Target, an archaeal ArnR1-like winged helix-turn-helix domain-containing protein: MEKARNNRKGVVYNTKILKMGWRTRRQIIIEILRILNREKRGLRITRLMRKVGVNFLMLKPYLKELISLELVEKRPYREAYRLFITSKGQEVNHHFFITDSIEREFGLILYK

Starting design, a 65-residue minibinder: MEEIIEEIEEYLEDIRMFVKQLREHIKENGTDDKEAISEYIENISGSYRSVEELLEELKKAIENA

Modelled complex:
């Protein structure tokens, strides 16, 4: 990571606090969709837990919401399931990608 | 047959992960949250039954070889 010249001042620490794991609900949802979009064959929940860096009980409410919004679906497999992004979820993920690309193109620095 | 064995290994890894998380949950929170513990047990049980199903498939694959 490139260090800003003011890294040791309060402005940089506000940015680092956000990066150092105070991920917002929105950021976690975006991360889940991005991961599932790359995994076209579906993903076991344990793999998703590892990639997002959260345990089962933390991940559960996010998955419940995403499934109710029809952005993610469970498909049965044996006595368990795999998680898939839906077509609607792919559209949402694409919008996040476009927004990020526009921000980079115009050099916008956005704090979240 | 190799795919069956690989899948067995994957479910065994899942069991190990859920057991680890259950242990950490109890260490941090005790046993008062019975629902959380039950959900970990359900995930472990589902993975275990998947291994049983895969072993039966492996047995059939050997019989047909």
């Amino acid at each position: 990571m490139e260090k800003a010249r003011n890294n040791r001042k309060g402005v940089v620490y506000n940015t680092k606090i956000l990066k150092m794991g105070w991920r917002t609900r929105r950021q976690i949802i975006i991360e889940i969709l991005r991961i599932l979009n790359r995994e076209k064959r579906g993903l076991r929940i344990t793999r998703l837990m590892r990639k997002v860096g959260v345990n089962f009980l933390m991940l559960k409410p996010y998955l419940k919401e995403l499934i109710s919004l029809e952005l993610v679906e469970k498909r049965p497999y044996r006595e368990a399931y795999r998680l898939f992004i839906t077509s609607k979820g792919q559209e949402v993920n694409h919008h996040f990608f476009i927004t990020d690309s526009i921000e980079r193109e115009f050099g916008l620095i956005l704090y979240k | 047959m190799e795919e069956i064995i690989e899948e067995i290994e994957e479910y065994l890894e899942d069991i190990r992960m859920f057991v680890k998380q259950l242990r950490e949950h109890i260490k941090e929170n005790g046993t008062d949250d019975k629902e959380a513990i039950s959900e970990y047990i359900e995930n472990i049980s589902g993975s275990y039954r998947s291994v049983e199903e895969l072993l039966e498939e492996l047995k059939k694959a050997i019989e047909n070889a």

The site spans helical, strand and loop residues of the target. A hydrophobic patch of I45, M49, F56 and L57 comes with polar T46 and N55 and basic R44, R47, R50 and K60, while a separate stretch from Y77 to R82 presents R78 and E79. The binder meets this surface with two helices. All structures and binding outcomes here are computed by prediction, not measured.

Round 1 substitutes L54→D and E57→W, and the variant is predicted to bind far more loosely than the starting design. Both positions, on the binder's second helix, serve target R78: L54 packs against it and E57 forms a salt bridge. The variant has no reliable pose. Tryptophan cannot replace the charge pairing and aspartate is a poor substitute for leucine's greasy surface, so either could be responsible.

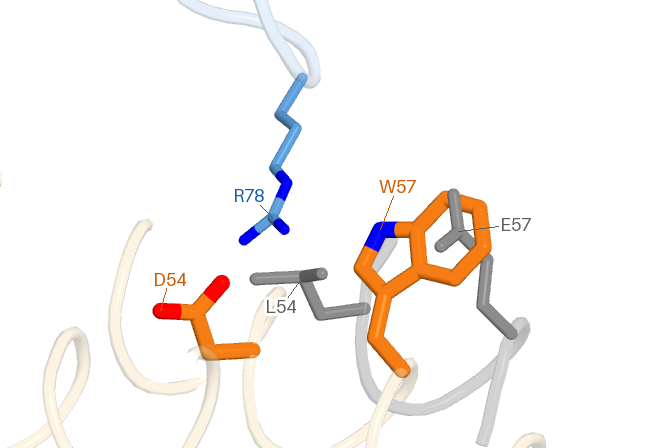
L54→D and E57→W beside target R78, with old side chains gray, new ones orange and target residues blue. Here and below, any dashes link polar atoms that lie close in one sampled model; the text follows the consensus of the predictions, so the two can differ.

In round 2, the E13→V, F18→H variant loses much of its predicted affinity. On the binder's first helix, E13 pairs with target R47 and R50, and F18 rests on target T46, M49 and F56. The variant cannot be placed with confidence, plausibly because it both drops a charge and puts a polar ring on the hydrophobic patch.

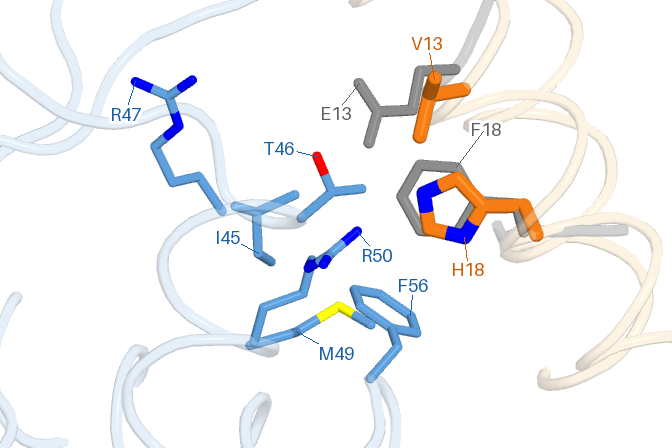
F18→H and E13→V with target I45, T46, R47, M49, R50 and F56.

In round 3, E39→I with E53→M lowers predicted affinity. Binder E39 lies against target F56 and bridges to K60; binder E53 bridges to target R78, though it also sits near the like-charged E79. The new pose is uncertain. Hydrophobic replacements could keep some packing, but neither can supply a salt bridge.

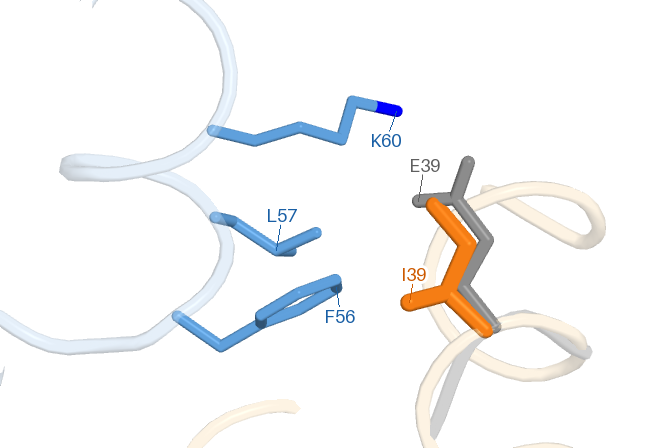
E39→I, laid onto the earlier design's pose, with target F56, L57 and K60.

Round 4 makes R49→E and S50→N, giving a weaker predicted binder than the current lead. Binder R49 pairs with target E79, while binder S50 only grazes that loop. Neither replacement holds a steady contact, and binder E7 and E10 lose contacts with target Y77 and R44. Turning a favorable charge into one that repels E79 is a likely cause, though the asparagine may contribute.

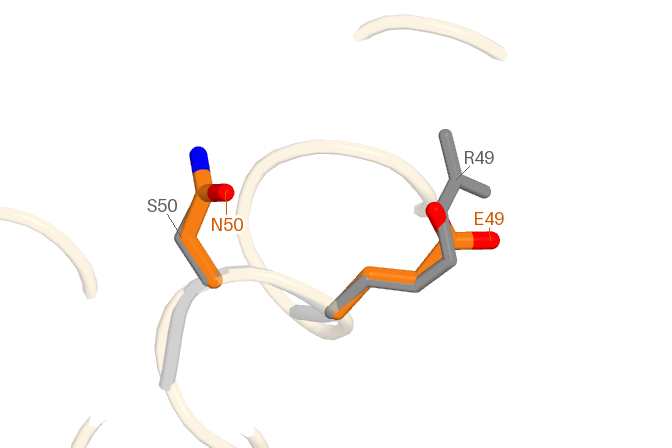
S50→N and R49→E, with the old binder laid onto the new pose and no target residue near enough to draw.

When round 5 introduces Y11→W and D14→N, predicted binding is weakened. Binder Y11 leans on target R78, and binder D14 both bridges to target R44 and hydrogen-bonds to T46. No dependable pose emerges. Asparagine keeps aspartate's shape without its charge, which may matter beside R44, but the larger ring at 11 could also be at fault.

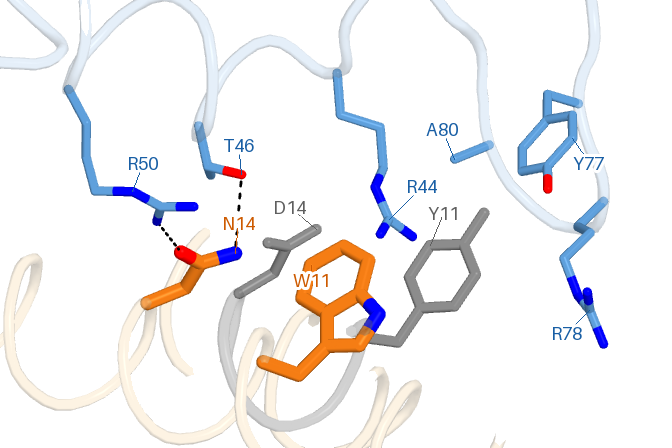
D14→N and Y11→W with target R44, T46, R50, Y77, R78 and A80.

Round 6's Y40→L is expected to make binding neither stronger nor weaker. Leucine covers target F56 and L57 as tyrosine does, and binder H25 picks up a contact with L57. Hydrophobic surface seems sufficient here, without the ring or hydroxyl. With no gain, the lead keeps Y40.

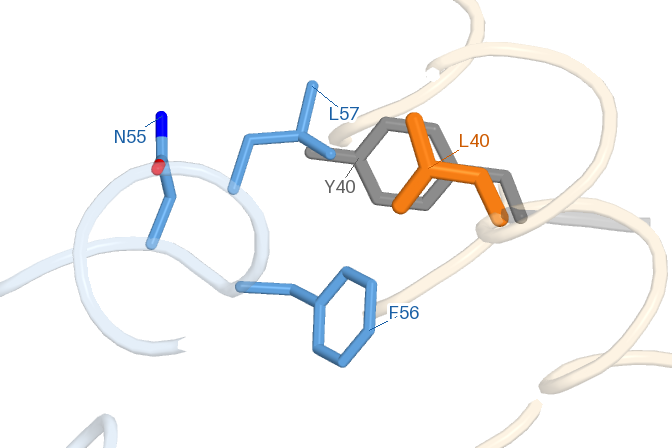
Y40→L with target N55, F56 and L57.

With E13→Q and F18→Q in round 7, the modelled binder holds the target far more loosely. Glutamine can reproduce neither E13's salt bridges to target R47 and R50 nor F18's aromatic packing, and the pose is again unreliable. This echoes round 2, but the same positions change together, so their effects remain entangled.

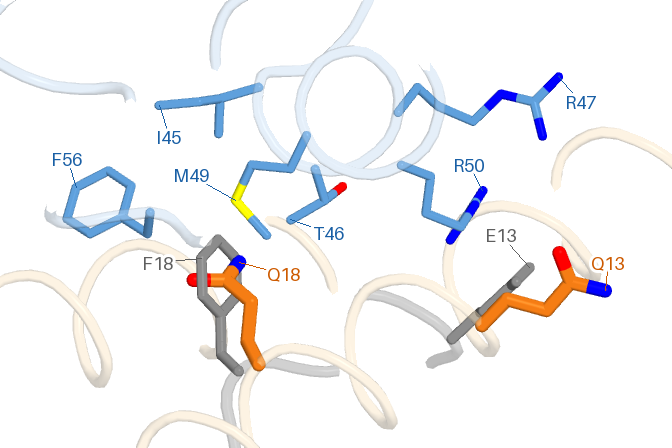
F18→Q and E13→Q with target I45, T46, R47, M49, R50 and F56.

The Y11→R variant of round 8 keeps its predicted affinity. The side chain leaves target R78 and packs against R44, despite their shared positive charge. Elsewhere, binder E53 loses its salt bridge to R78 and touches target E79, while binder E39 and Y40 shed some packing. These rearrangements bring no net benefit, and Y11 stays.

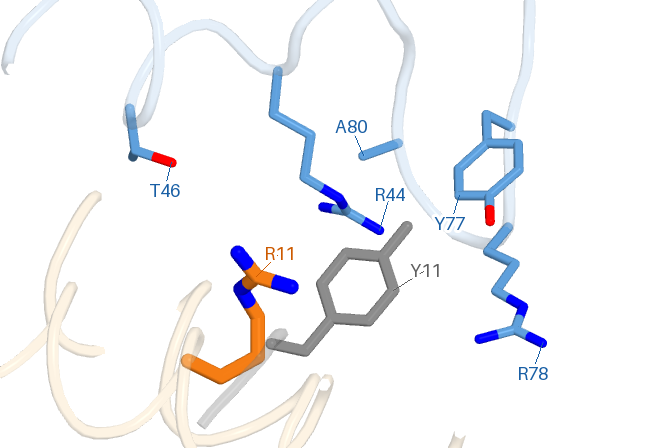
Y11→R with target R44, T46, Y77, R78 and A80.

In round 9, S50→T with I62→V raises predicted affinity by a large margin. Where serine only brushes the target, binder T50 packs on target R78 and hydrogen-bonds to the backbone of E79. Its added methyl group may help seat the hydroxyl. Binder Y11 gains target Y77 and binder H25 reaches L57, while binder E7 slips off R78. Position 62 has no steady target contact before or after, so threonine is the likelier contributor, though it is not tested alone. Both substitutions enter the lead.

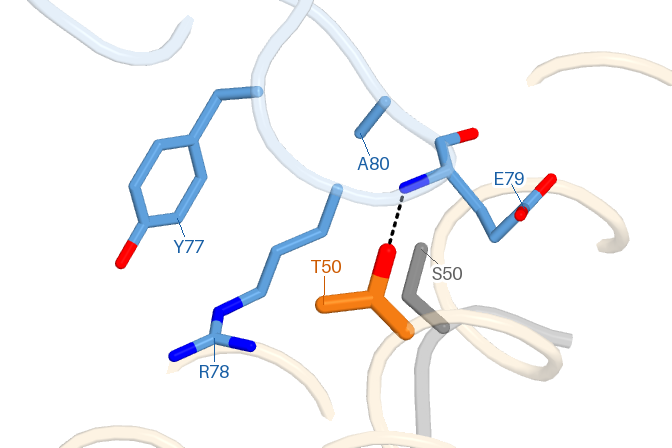
S50→T with target Y77, R78, E79 and A80.

Round 10 tries M17→N and E39→F, a far weaker predicted binder than the current lead. Binder M17 spreads across target T46, M49 and R50, a surface that a short polar asparagine is unlikely to cover. Phenylalanine at 39 gives up the charge facing target K60, as isoleucine does in round 3. With no trustworthy pose, both explanations are tentative.

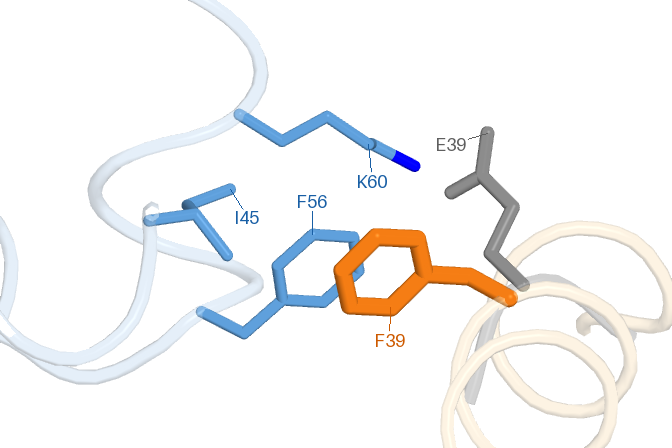
E39→F, laid onto the earlier design's pose, with target I45, F56 and K60.

Introducing E10→Q and Y11→R in round 11 greatly weakens predicted binding. Binder E10 packs and pairs with target R44, which glutamine hardly reaches. Binder Y11, by now resting on target R44 and Y77, gives way to a positive charge beside R44, and binder E7 and H25 lose their hold on Y77 and L57. Arginine alone is tolerated in round 8, on the earlier lead, so the trouble may be losing the neighboring acid, or having no E10 to offset the new charge.

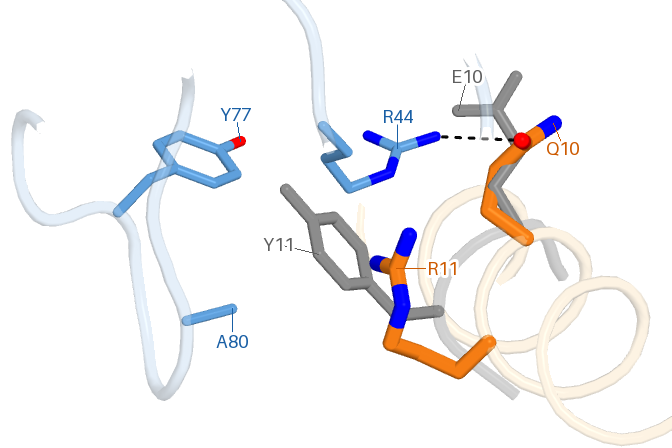
Y11→R and E10→Q with target R44, Y77 and A80.

Round 12's E10→M and Q21→L are expected to make binding weaker. Methionine still packs on target R44 but cannot form the salt bridge. Binder Q21 lies against target N55 and hydrogen-bonds to the backbone of F56, whereas leucine merely skims M49 and F56. Binder F18 gains target I45, but binder Y11, M17 and H25 each lose packing. Both positions appear to need polar chemistry, though their costs cannot be separated.

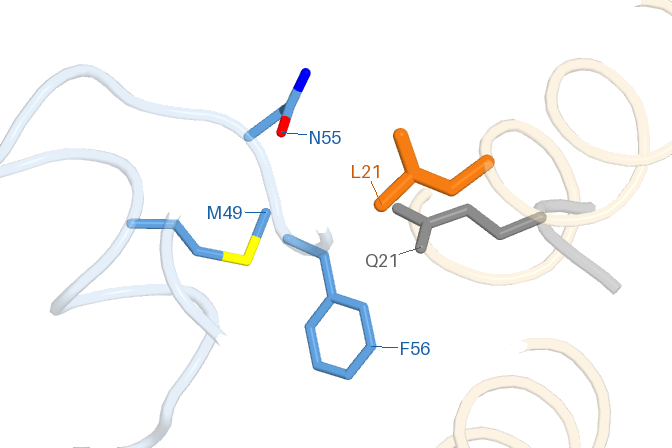
Q21→L with target M49, N55 and F56.

With N43→V in round 13, the binder is predicted to bind more loosely. Asparagine scarcely touches target I45 and F56, while valine packs on F56, so the contacts do not explain the loss. One possibility is that a beta-branched residue sits poorly at this point in the binder's second helix.

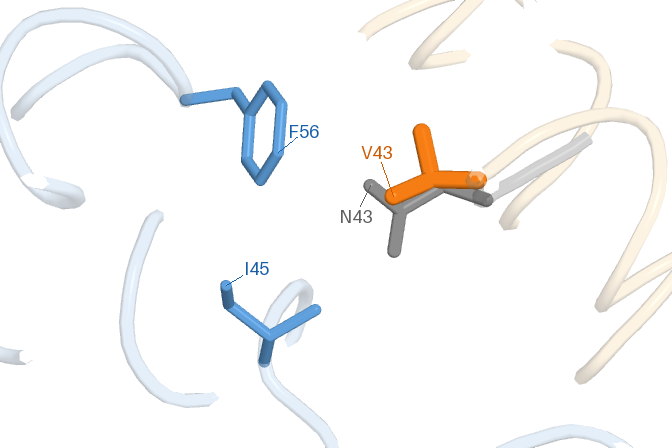
N43→V with target I45 and F56.

The E13→F, M17→Y variant of round 14 loses predicted affinity. In the current lead, binder E13 only grazes target R50, and phenylalanine makes little more contact. Tyrosine at 17 keeps target T46 and M49 but loses R50. Binder Q21 also comes away from target N55 and the F56 backbone, and binder H25 from L57, suggesting that the added bulk displaces this part of the helix.

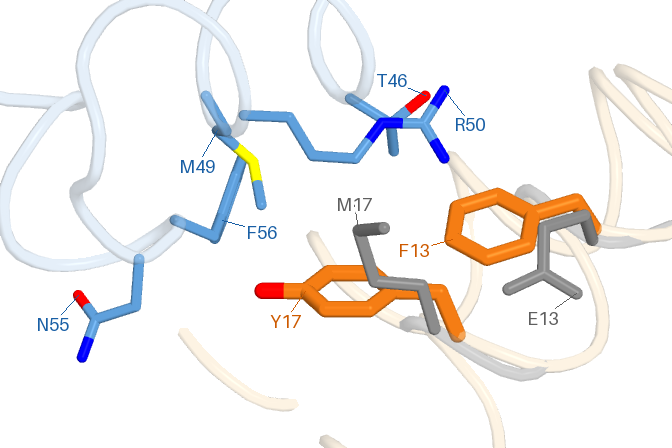
M17→Y and E13→F with target T46, M49, R50, N55 and F56.

In round 15, Q21→E raises predicted affinity and joins the lead. Glutamate keeps the packing on target N55 and the hydrogen bond to the F56 backbone, while binder M17 loses touch with target R50. No new contact accounts for the gain. A carboxylate may accept a backbone hydrogen bond more strongly than an amide does, and its charge should suit this basic surface.

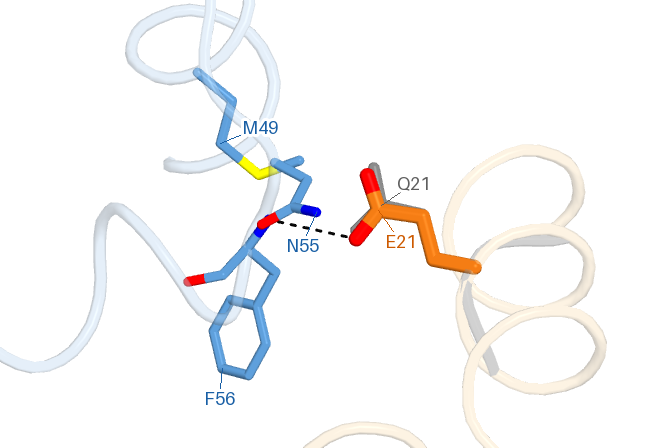
Q21→E, with the old binder laid onto the new pose, beside target M49, N55 and F56.

Round 16 makes E39→D and E57→D, giving a stronger predicted binder than the current lead. Both acids shorten but keep their salt bridges, binder D39 to target K60 and binder D57 to target R78. D39 still packs on target F56, though no longer on K60, and binder E35 now pairs with K60 too. That extra pairing, or the lower flexibility of aspartate, may explain the gain. Both substitutions are kept, and neither can be credited alone.

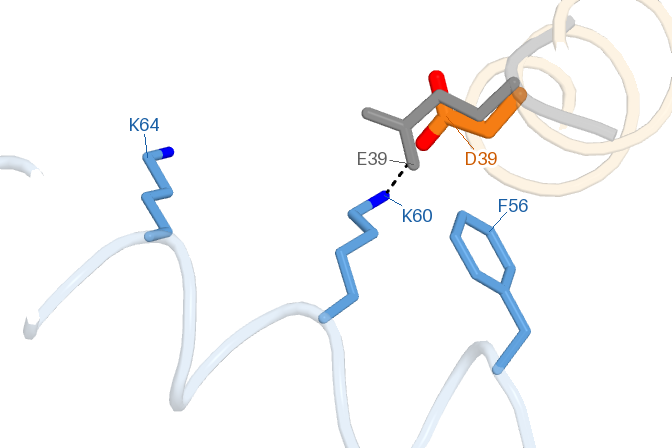
E39→D with target F56, K60 and K64.

The best design carries Q21→E, E39→D, S50→T, E57→D and I62→V. It has a confidently modelled interface and is predicted to bind far better than the start: MEEIIEEIEEYLEDIRMFVKELREHIKENGTDDKEAISDYIENISGSYRTVEELLEDLKKAVENA

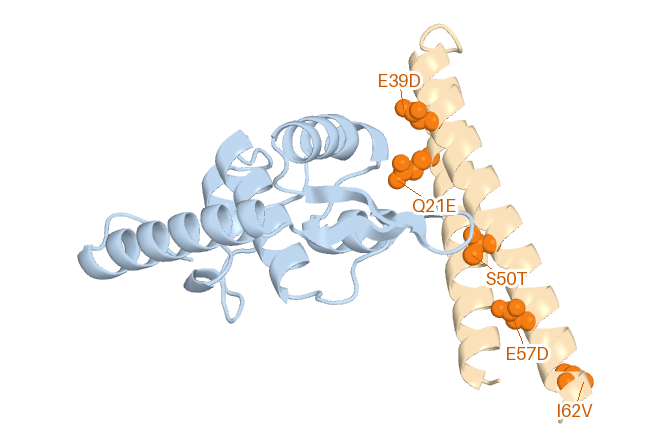
The whole final complex, with the target pale blue, the binder pale orange and side chains that differ from the start as orange spheres.

For this target, the predictions favor a hydrophobic center surrounded by acids. Binder M17, F18, A36 and Y40 cover the surface formed by target T46, M49, F56 and L57, and leucine also serves at 40. The acids belong at binder 10 and 14 for target R44, at 35 and 39 for K60, and at 53 and 57 for R78, which binder L54 also packs against. Binder R49 supplies the opposite charge for target E79. Exposed target backbone is best met by glutamate at binder 21, for F56, and probably threonine at 50, for E79.

The predictions argue against trading those acids for neutral or hydrophobic residues, putting polar side chains at binder 17 or 18, adding bulk at 13 and 17, or reversing the charge at 49, although these lessons come from paired substitutions. Valine at binder 43 is disfavored on its own, despite its extra packing. The favored changes at the interface are small ones that preserve existing charge pairs and hydrogen bonds while adjusting length, shape or charge.